# A helical minibinder against an aminoglycoside phosphotransferase domain

The target is an aminoglycoside phosphotransferase domain-containing protein from *Pseudoalteromonas*. The site lies along a helical stretch near the end of the chain shown and takes in a neighbouring loop.

Target sequence: MYAGTRSIKTKRVSRLPFCDAQLKGLLRLVFEDASIRTLRPLDKGLSNKNYYLEVGQQSYLLKRYSNALPTMALDAQRQLAKIGVAQSPVVYDAHTRLALFEFVTQSDEAISLSEALLTRLHTLHQFVLPEIGLLSLNAVLTEAGQVLAQSAYAAQLCSQLAQFEADICFCHNDLVRDNILATAQGPVFIDFEYAQYNDRYFDLAALCASFSLTVHQGNAMLNQYYTLADIAMPAYAQDKLKCYVQVYLLLSIGWYQQRGLEQYISPLLVQQIAWRD

Starting binder: ESKLSLLFSPKELKKVDESFDKSIRDADGEVDVEKAVGVVDALSSAFLVSDDQSPEVRAALAAFFDRLFERNGLDREEMAERSPRFRRVRERA

Folding the sequences together gives this model.
């Protein structure tokens, strides 16, 4: 016996981008008899719609993707979750663009740029999934330059990037502060929507911006990353990081400007000044 | 070099000022204090790079925020009460 209680009263959520049948179809893939107790929108996520969902006595994050479901990135995220690096995706469906994740209970302490975080980032950088593809960084940088009316600066950055050896690996590519959650078992990464092969320095640069690091602090983080990875730090490392921070900041400002997300831009402009020559 | 310099050029300061002013307003062009608190905290975090800042840099940073608040009708004491990082900026000035 069971009471298949469908969701209930959702007067607070009048414009769901999915219907009850779609949600129940997703839940049937992993629950014999899903009893939805709570479904409410969250004020998180800039592109996708996020919802807090309780099924039985367990809490979940339900996400509806605005674009095609990033199936390969979710597959990678699931494997990384098995070793404690990422939030666990429970089930997802490309047709409905719905994904269900285990809800991450954050600790009360602010996330810090710790040895544990850098170790887990290096583990993420070792993940092998060549089919996911390689980011054309020059192309996205050129586009951001056009959006920001800074094409000459973007071209200058592209030229500088060409001077460095490539350090290509699987990258998260979206390491803003909100995508790194503090848990009792250490930090975990979430939101792998942009994950694909790229230069690892893009993820390292994102950490510099996300934790508001000075150049000196960024170089210290860089040294720690190489030490934890047991890799000799190349002579170009500090110059390359500085270049990649400028690349990351330009791309981020362009992305936020295109979407009218002005609250994120002024801090990035300050960092852009701090990290220039 | 990469230091946080508060001797910004007029053009650089204008870009930051314009971005801030846009970010704290609602669709009607009215200042949204909740947005302002969030942006002030994030901007303060971007400026708080070390405890090594000279007294001149700390004073210039405080003056910079005073101008942002005055121009937008934001209450300095309210921002300090509601933004931990801005409170730190004030305490160091």

All structures and binding outcomes here are computed predictions, not measurements.

The binder has 93 residues, and every three-digit position below belongs to the target. At the start, the binder's second and third helices lie against the target from Glu262 to Ile273, with further contacts to Arg276 and Thr214. Each round mutates the best design so far.

## The second helix and the amino terminus

Glu12→Gln should come out behind the starting design. Binder Glu12 rests against target Ile273 and forms a salt bridge with Arg276, whereas the variant cannot be placed reliably on the target. Glutamine is similar in size but neutral, so the lost charge pairing is a likely cause.

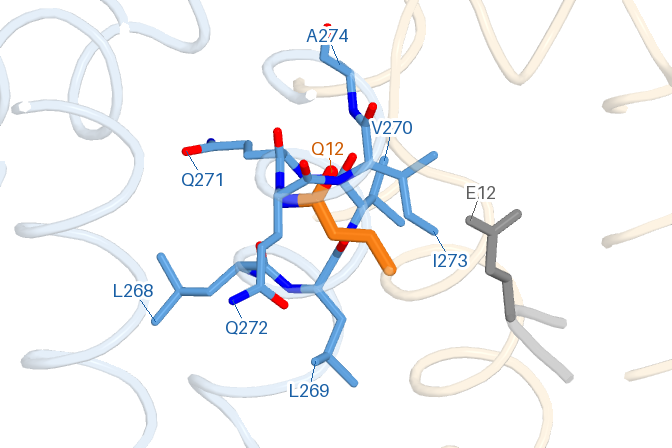
Glu12→Gln near target Leu269 and Ile273, with the old side chain gray, the new one orange and target residues blue. Each close-up shows one of several predicted models, with close polar atoms joined by dashes; the text follows the consensus of the predictions, so the two can differ.

The complex bearing Lys22→Glu is likely looser than the starting one. Lys22 lies against target Glu262, and the mutation would put two negative charges side by side. Repulsion is plausible, although no dependable binding geometry emerges to show it.

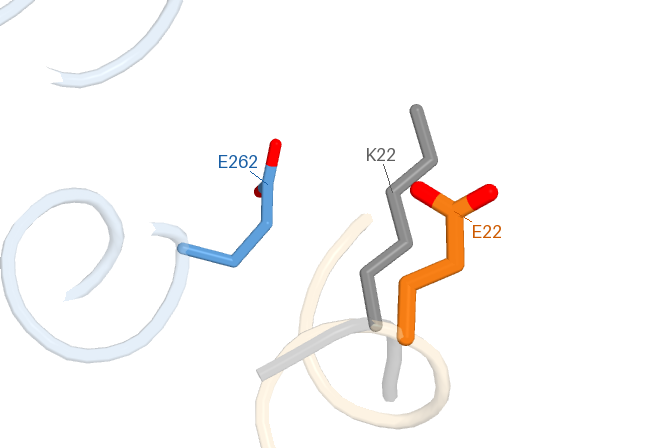
Lys22→Glu beside target Glu262.

Ser23→Asn produces looser predicted binding than the start. Ser23 sits against target Glu262 and Gln263, where a larger side chain may lack room. How the asparagine variant docks is uncertain.

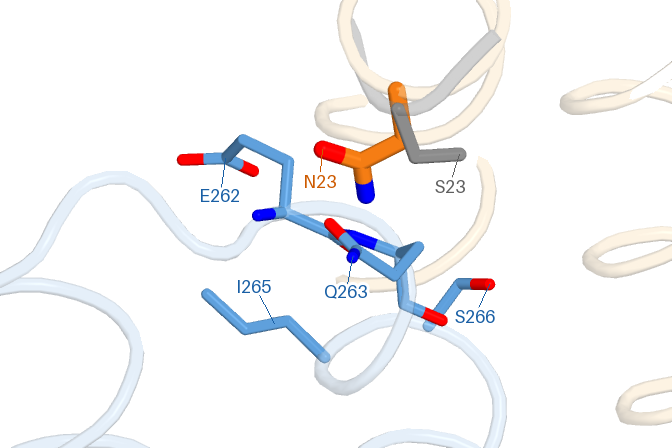
Ser23→Asn near target Glu262, Gln263 and Ser266.

Glu1→Met should come out about level with the start, and it is not kept. Neither side chain makes lasting contact with the target, which probably explains the indifference.

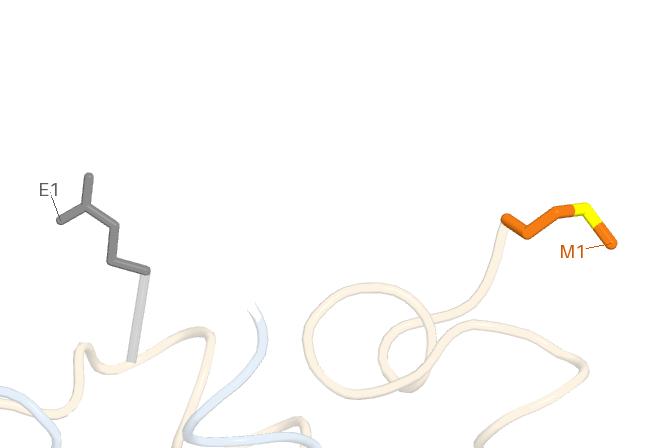
Glu1→Met, with no target residue close enough to show.

## Facing target Glu262 to Leu269

With Lys15→Arg + Ser23→Asp, the complex is likely looser than at the start. Lys15 only grazes target Leu269, and the variant finds no reliable placement. Aspartate would bring a negative charge next to Glu262, but its effect cannot be separated from the arginine's.

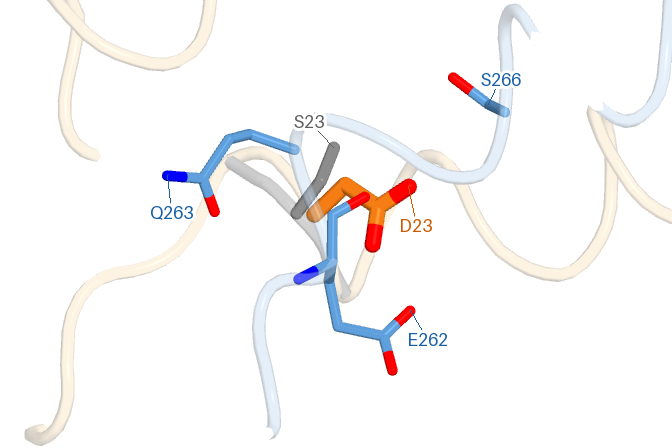
Ser23→Asp near target Glu262, Gln263 and Ser266.

Ala42→Met weakens predicted binding relative to the start. Ala42 lightly touches target Pro267, and the variant's contacts are unresolved. Methionine may be too long for the space beside the rigid proline ring.

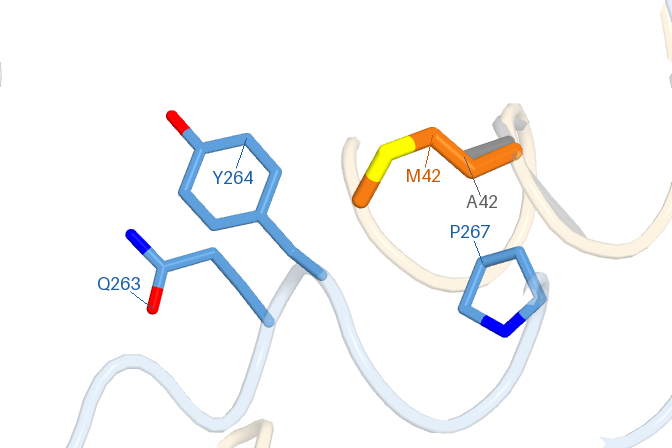
Ala42→Met near target Gln263, Tyr264 and Pro267.

If Phe8→Ile + Lys22→Tyr is tested, it should trail the starting design. The pair removes an aromatic ring from beside target Ile273 and a positive charge from beside Glu262. Either loss could matter, and the modelled arrangement is too uncertain to say which.

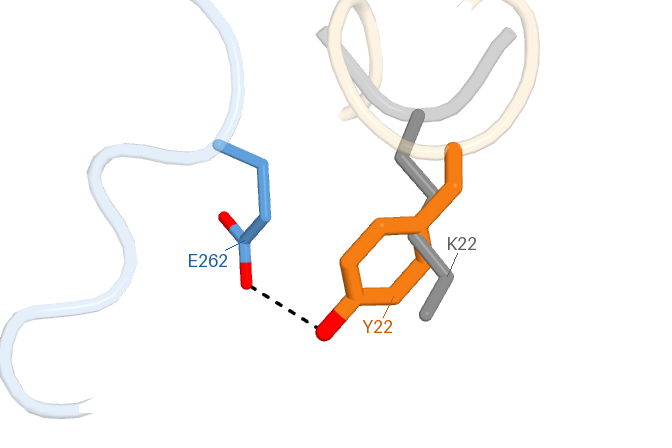
Lys22→Tyr beside target Glu262.

The complex bearing Ser23→Glu + Ala42→Thr is likely looser than the starting one, and no clear binding mode emerges. Both small residues grow, adding an acid near target Glu262 and a branched side chain near Pro267. Repulsion or crowding could be responsible. The start remains the best design so far.

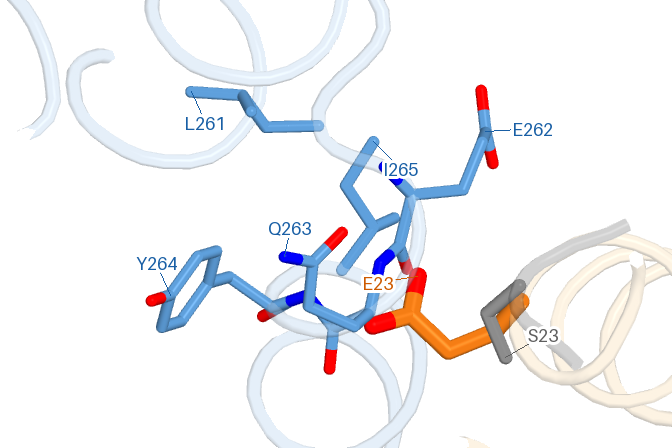
Ser23→Glu near target Glu262, Gln263 and Ile265.

## The target's Ser212 loop and the surface around Ser266

Val49→Ala produces much tighter predicted binding than the start and is carried forward. Valine leans on target Thr214, while alanine settles against Ser212. Shedding two methyl groups may let the binder's third helix sit more comfortably against this polar loop, though the contact change alone hardly explains so large a gain.

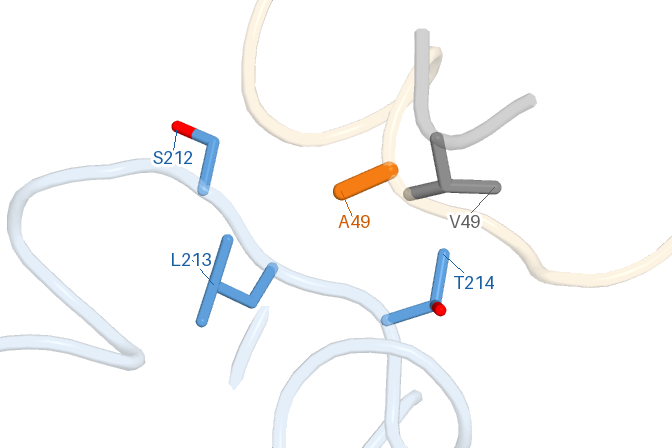
Val49→Ala beside target Ser212, Leu213 and Thr214.

Leu43→Met should fall behind the best design so far. Leucine touches target Ser266 and Val270, and the more flexible methionine trades Val270 for Pro267. Binder Ser19 switches its hydrogen bond from Glu262 to Ser266, and the Phe20 backbone also bonds to Ser266, but Ser23 leaves Gln263 and Ala46 leaves Pro267. The lost packing may outweigh the new bonds.

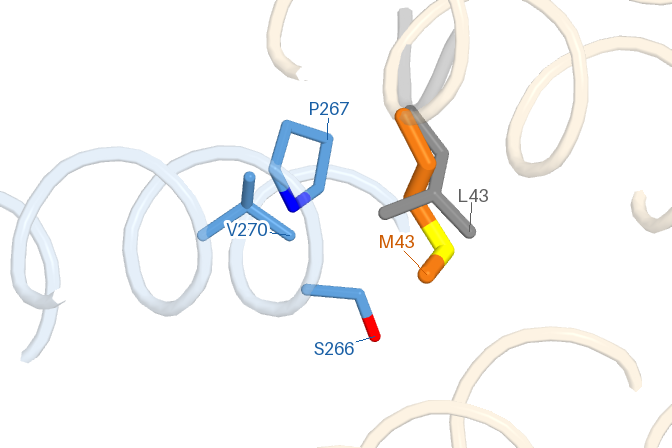
Leu43→Met beside target Ser266, Pro267 and Val270.

With Ser23→Tyr + Ser45→Thr, the complex is likely far looser than with the best design so far. Ser45 hydrogen-bonds to target Ser212, and threonine keeps the hydroxyl but adds a methyl group. Tyrosine puts a large ring beside Glu262 and Gln263. The variant has no trustworthy placement, and crowding at either position could be the reason.

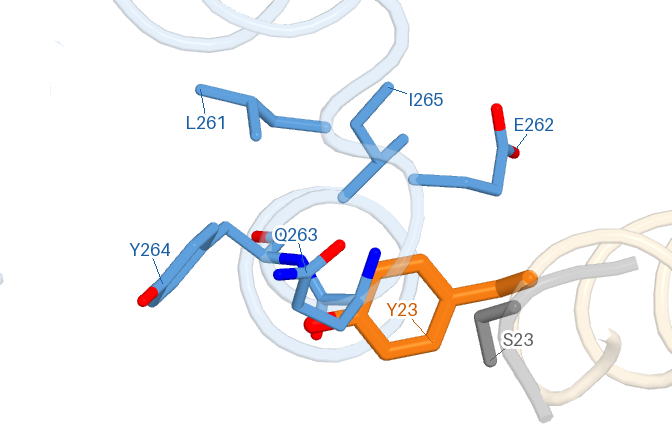
Ser23→Tyr near target Glu262, Gln263 and Ile265.

Lys15→Leu + Leu43→Met gives tighter predicted binding than the best design so far, and both mutations are kept. Leu15 brushes target Leu148 and Gln257 as well as Leu269, while Met43 again meets Ser266 and Pro267. The binder shifts: Leu7 reaches Ile273 as Glu12 leaves it, Phe8 gains Leu269, Val16 moves from Val270 to Ser266, and Ser19 loses its hydrogen bond to Glu262.

Since Met43 alone is unfavorable, Leu15 appears to make the difference, whether by itself or together with methionine. Replacing a charge with a hydrocarbon side chain probably suits the nearby target leucines.

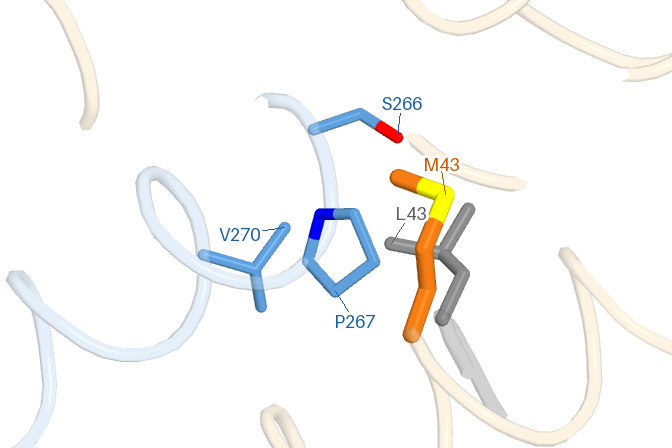
Leu43→Met, one of the paired mutations, beside target Ser266, Pro267 and Val270.

## Facing target Val270, Ile273 and Ala274

Ser50→Val should come out ahead of the best design so far, and it is carried forward. Serine only skims target Ala274, whereas valine packs against both Ile273 and Ala274, a nonpolar patch that likely prefers methyl groups to a hydroxyl. Elsewhere, Ser19 gives up hydrogen bonds to the target backbone, the backbones of Val16 and Phe20 bond to Ser266, and Ser23 gains contact with Glu262.

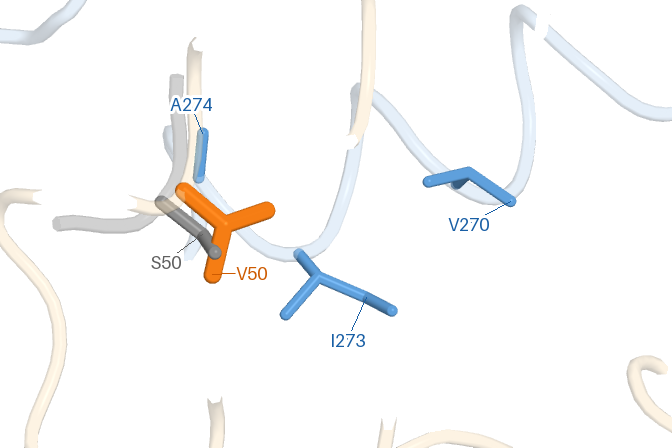
Ser50→Val beside target Val270, Ile273 and Ala274.

The complex bearing Phe47→Arg is likely far looser than that of the best design so far. Phe47 now makes only glancing contact with target Val270, yet the arginine variant cannot be docked with confidence. The ring may support the binder's own fold, or a charge may be costly in these nonpolar surroundings.

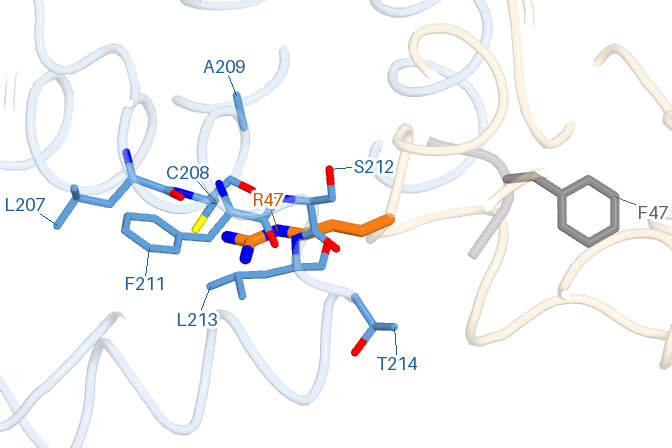
Phe47→Arg with target Phe211, Ser212, Leu213 and Thr214.

Ala46→Ile + Asp52→Gln produces much looser predicted binding than the best design so far. Isoleucine keeps alanine's contacts with target Val270 and Gln271 and adds Pro267. Asp52 hydrogen-bonds to Thr214 and to the backbone of Val215 and His216, a typical role for a carboxylate at the start of a helix, but glutamine holds no lasting contact.

Binder Ser19 and Phe47 gain packing, while Leu15 leaves Ile265 and Leu269 and the Leu6 backbone releases Arg276. Losing the aspartate's bonds is a plausible cause, but the isoleucine's bulk may also contribute.

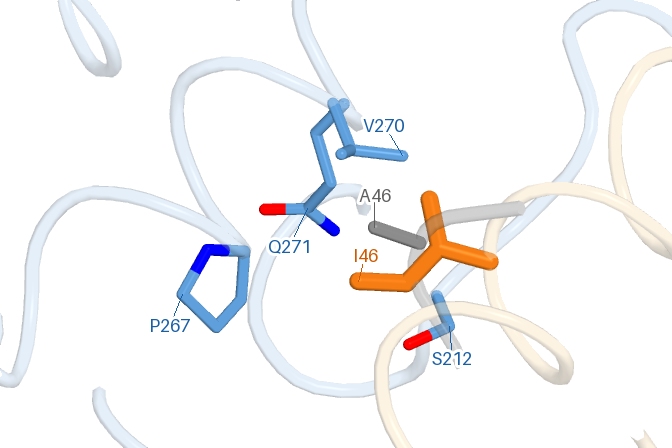
Ala46→Ile among target Ser212, Pro267, Val270 and Gln271.

If Met43→Leu + Ala49→Gly is tested, it should trail the best design so far. Both positions keep their target neighbours, so local contacts do not explain the result. Farther off, Val16 and Phe20 lose their backbone bonds to target Ser266, and Ser19 regains its bonds to the target backbone. Glycine may also destabilize the third helix, though neither mutation is isolated here.

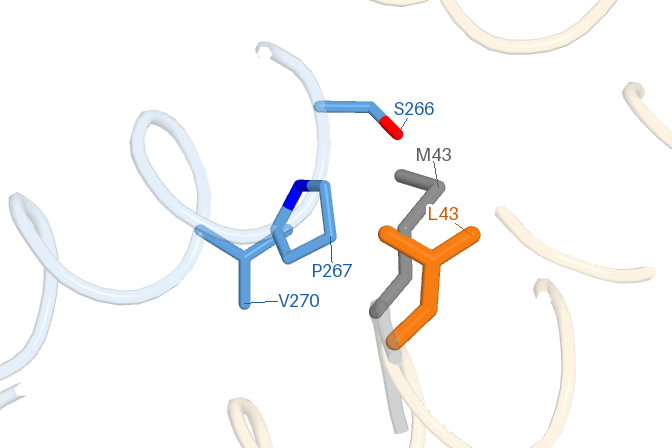
Met43→Leu beside target Ser266, Pro267 and Val270.

With Leu61→Phe, the complex is likely about as tight as with the best design so far, and leucine stays. Both side chains rest on target Val270 and Ile273, suggesting that either hydrophobic shape serves. Binder Ala49 gains contact with Thr214, while Gln53 loses a hydrogen bond to the Ile273 backbone.

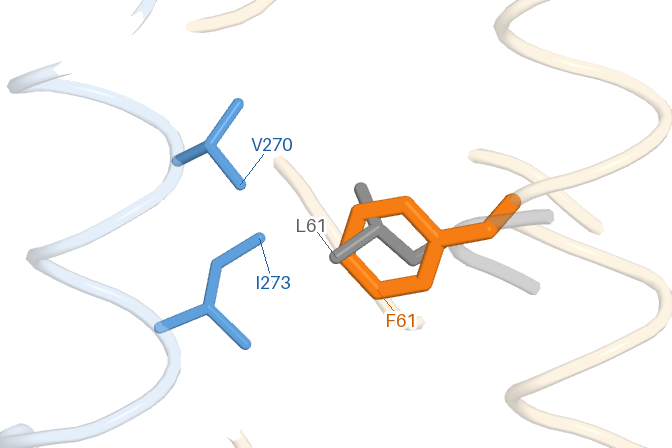
Leu61→Phe beside target Val270 and Ile273.

## The whole interface

The best design overall carries Lys15→Leu + Leu43→Met + Val49→Ala + Ser50→Val and is predicted to bind far better than the start.

Final binder: ESKLSLLFSPKELKLVDESFDKSIRDADGEVDVEKAVGVVDAMSSAFLAVDDQSPEVRAALAAFFDRLFERNGLDREEMAERSPRFRRVRERA

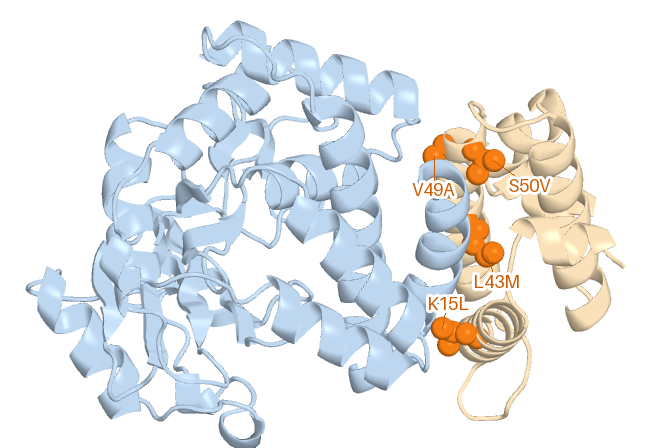
The final complex, with the target pale blue, the binder pale orange and side chains that differ from the start as orange spheres.

The predictions favor nonpolar cover along the target helix. Binder Leu15 lies on Ile265 and Leu269, Val50 lies on Ile273 and Ala274, and Leu7, Phe8 and Leu61 add packing around Ile273. Position 61 accepts phenylalanine too, while Met43, on Ser266 and Pro267, appears in an improved design only alongside Leu15.

They also favor small residues at close approaches: alanine at binder position 49 by the target loop, alanine at 42 and serine at 23. Around the edges, they support keeping Glu12, which starts out paired with target Arg276, Lys22 beside Glu262, and probably Asp52 against Thr214 to His216.

The changes to avoid, by these predictions, are neutralizing binder position 12, reversing the charge at 22, enlarging 23 or 42, and replacing Phe47 with arginine.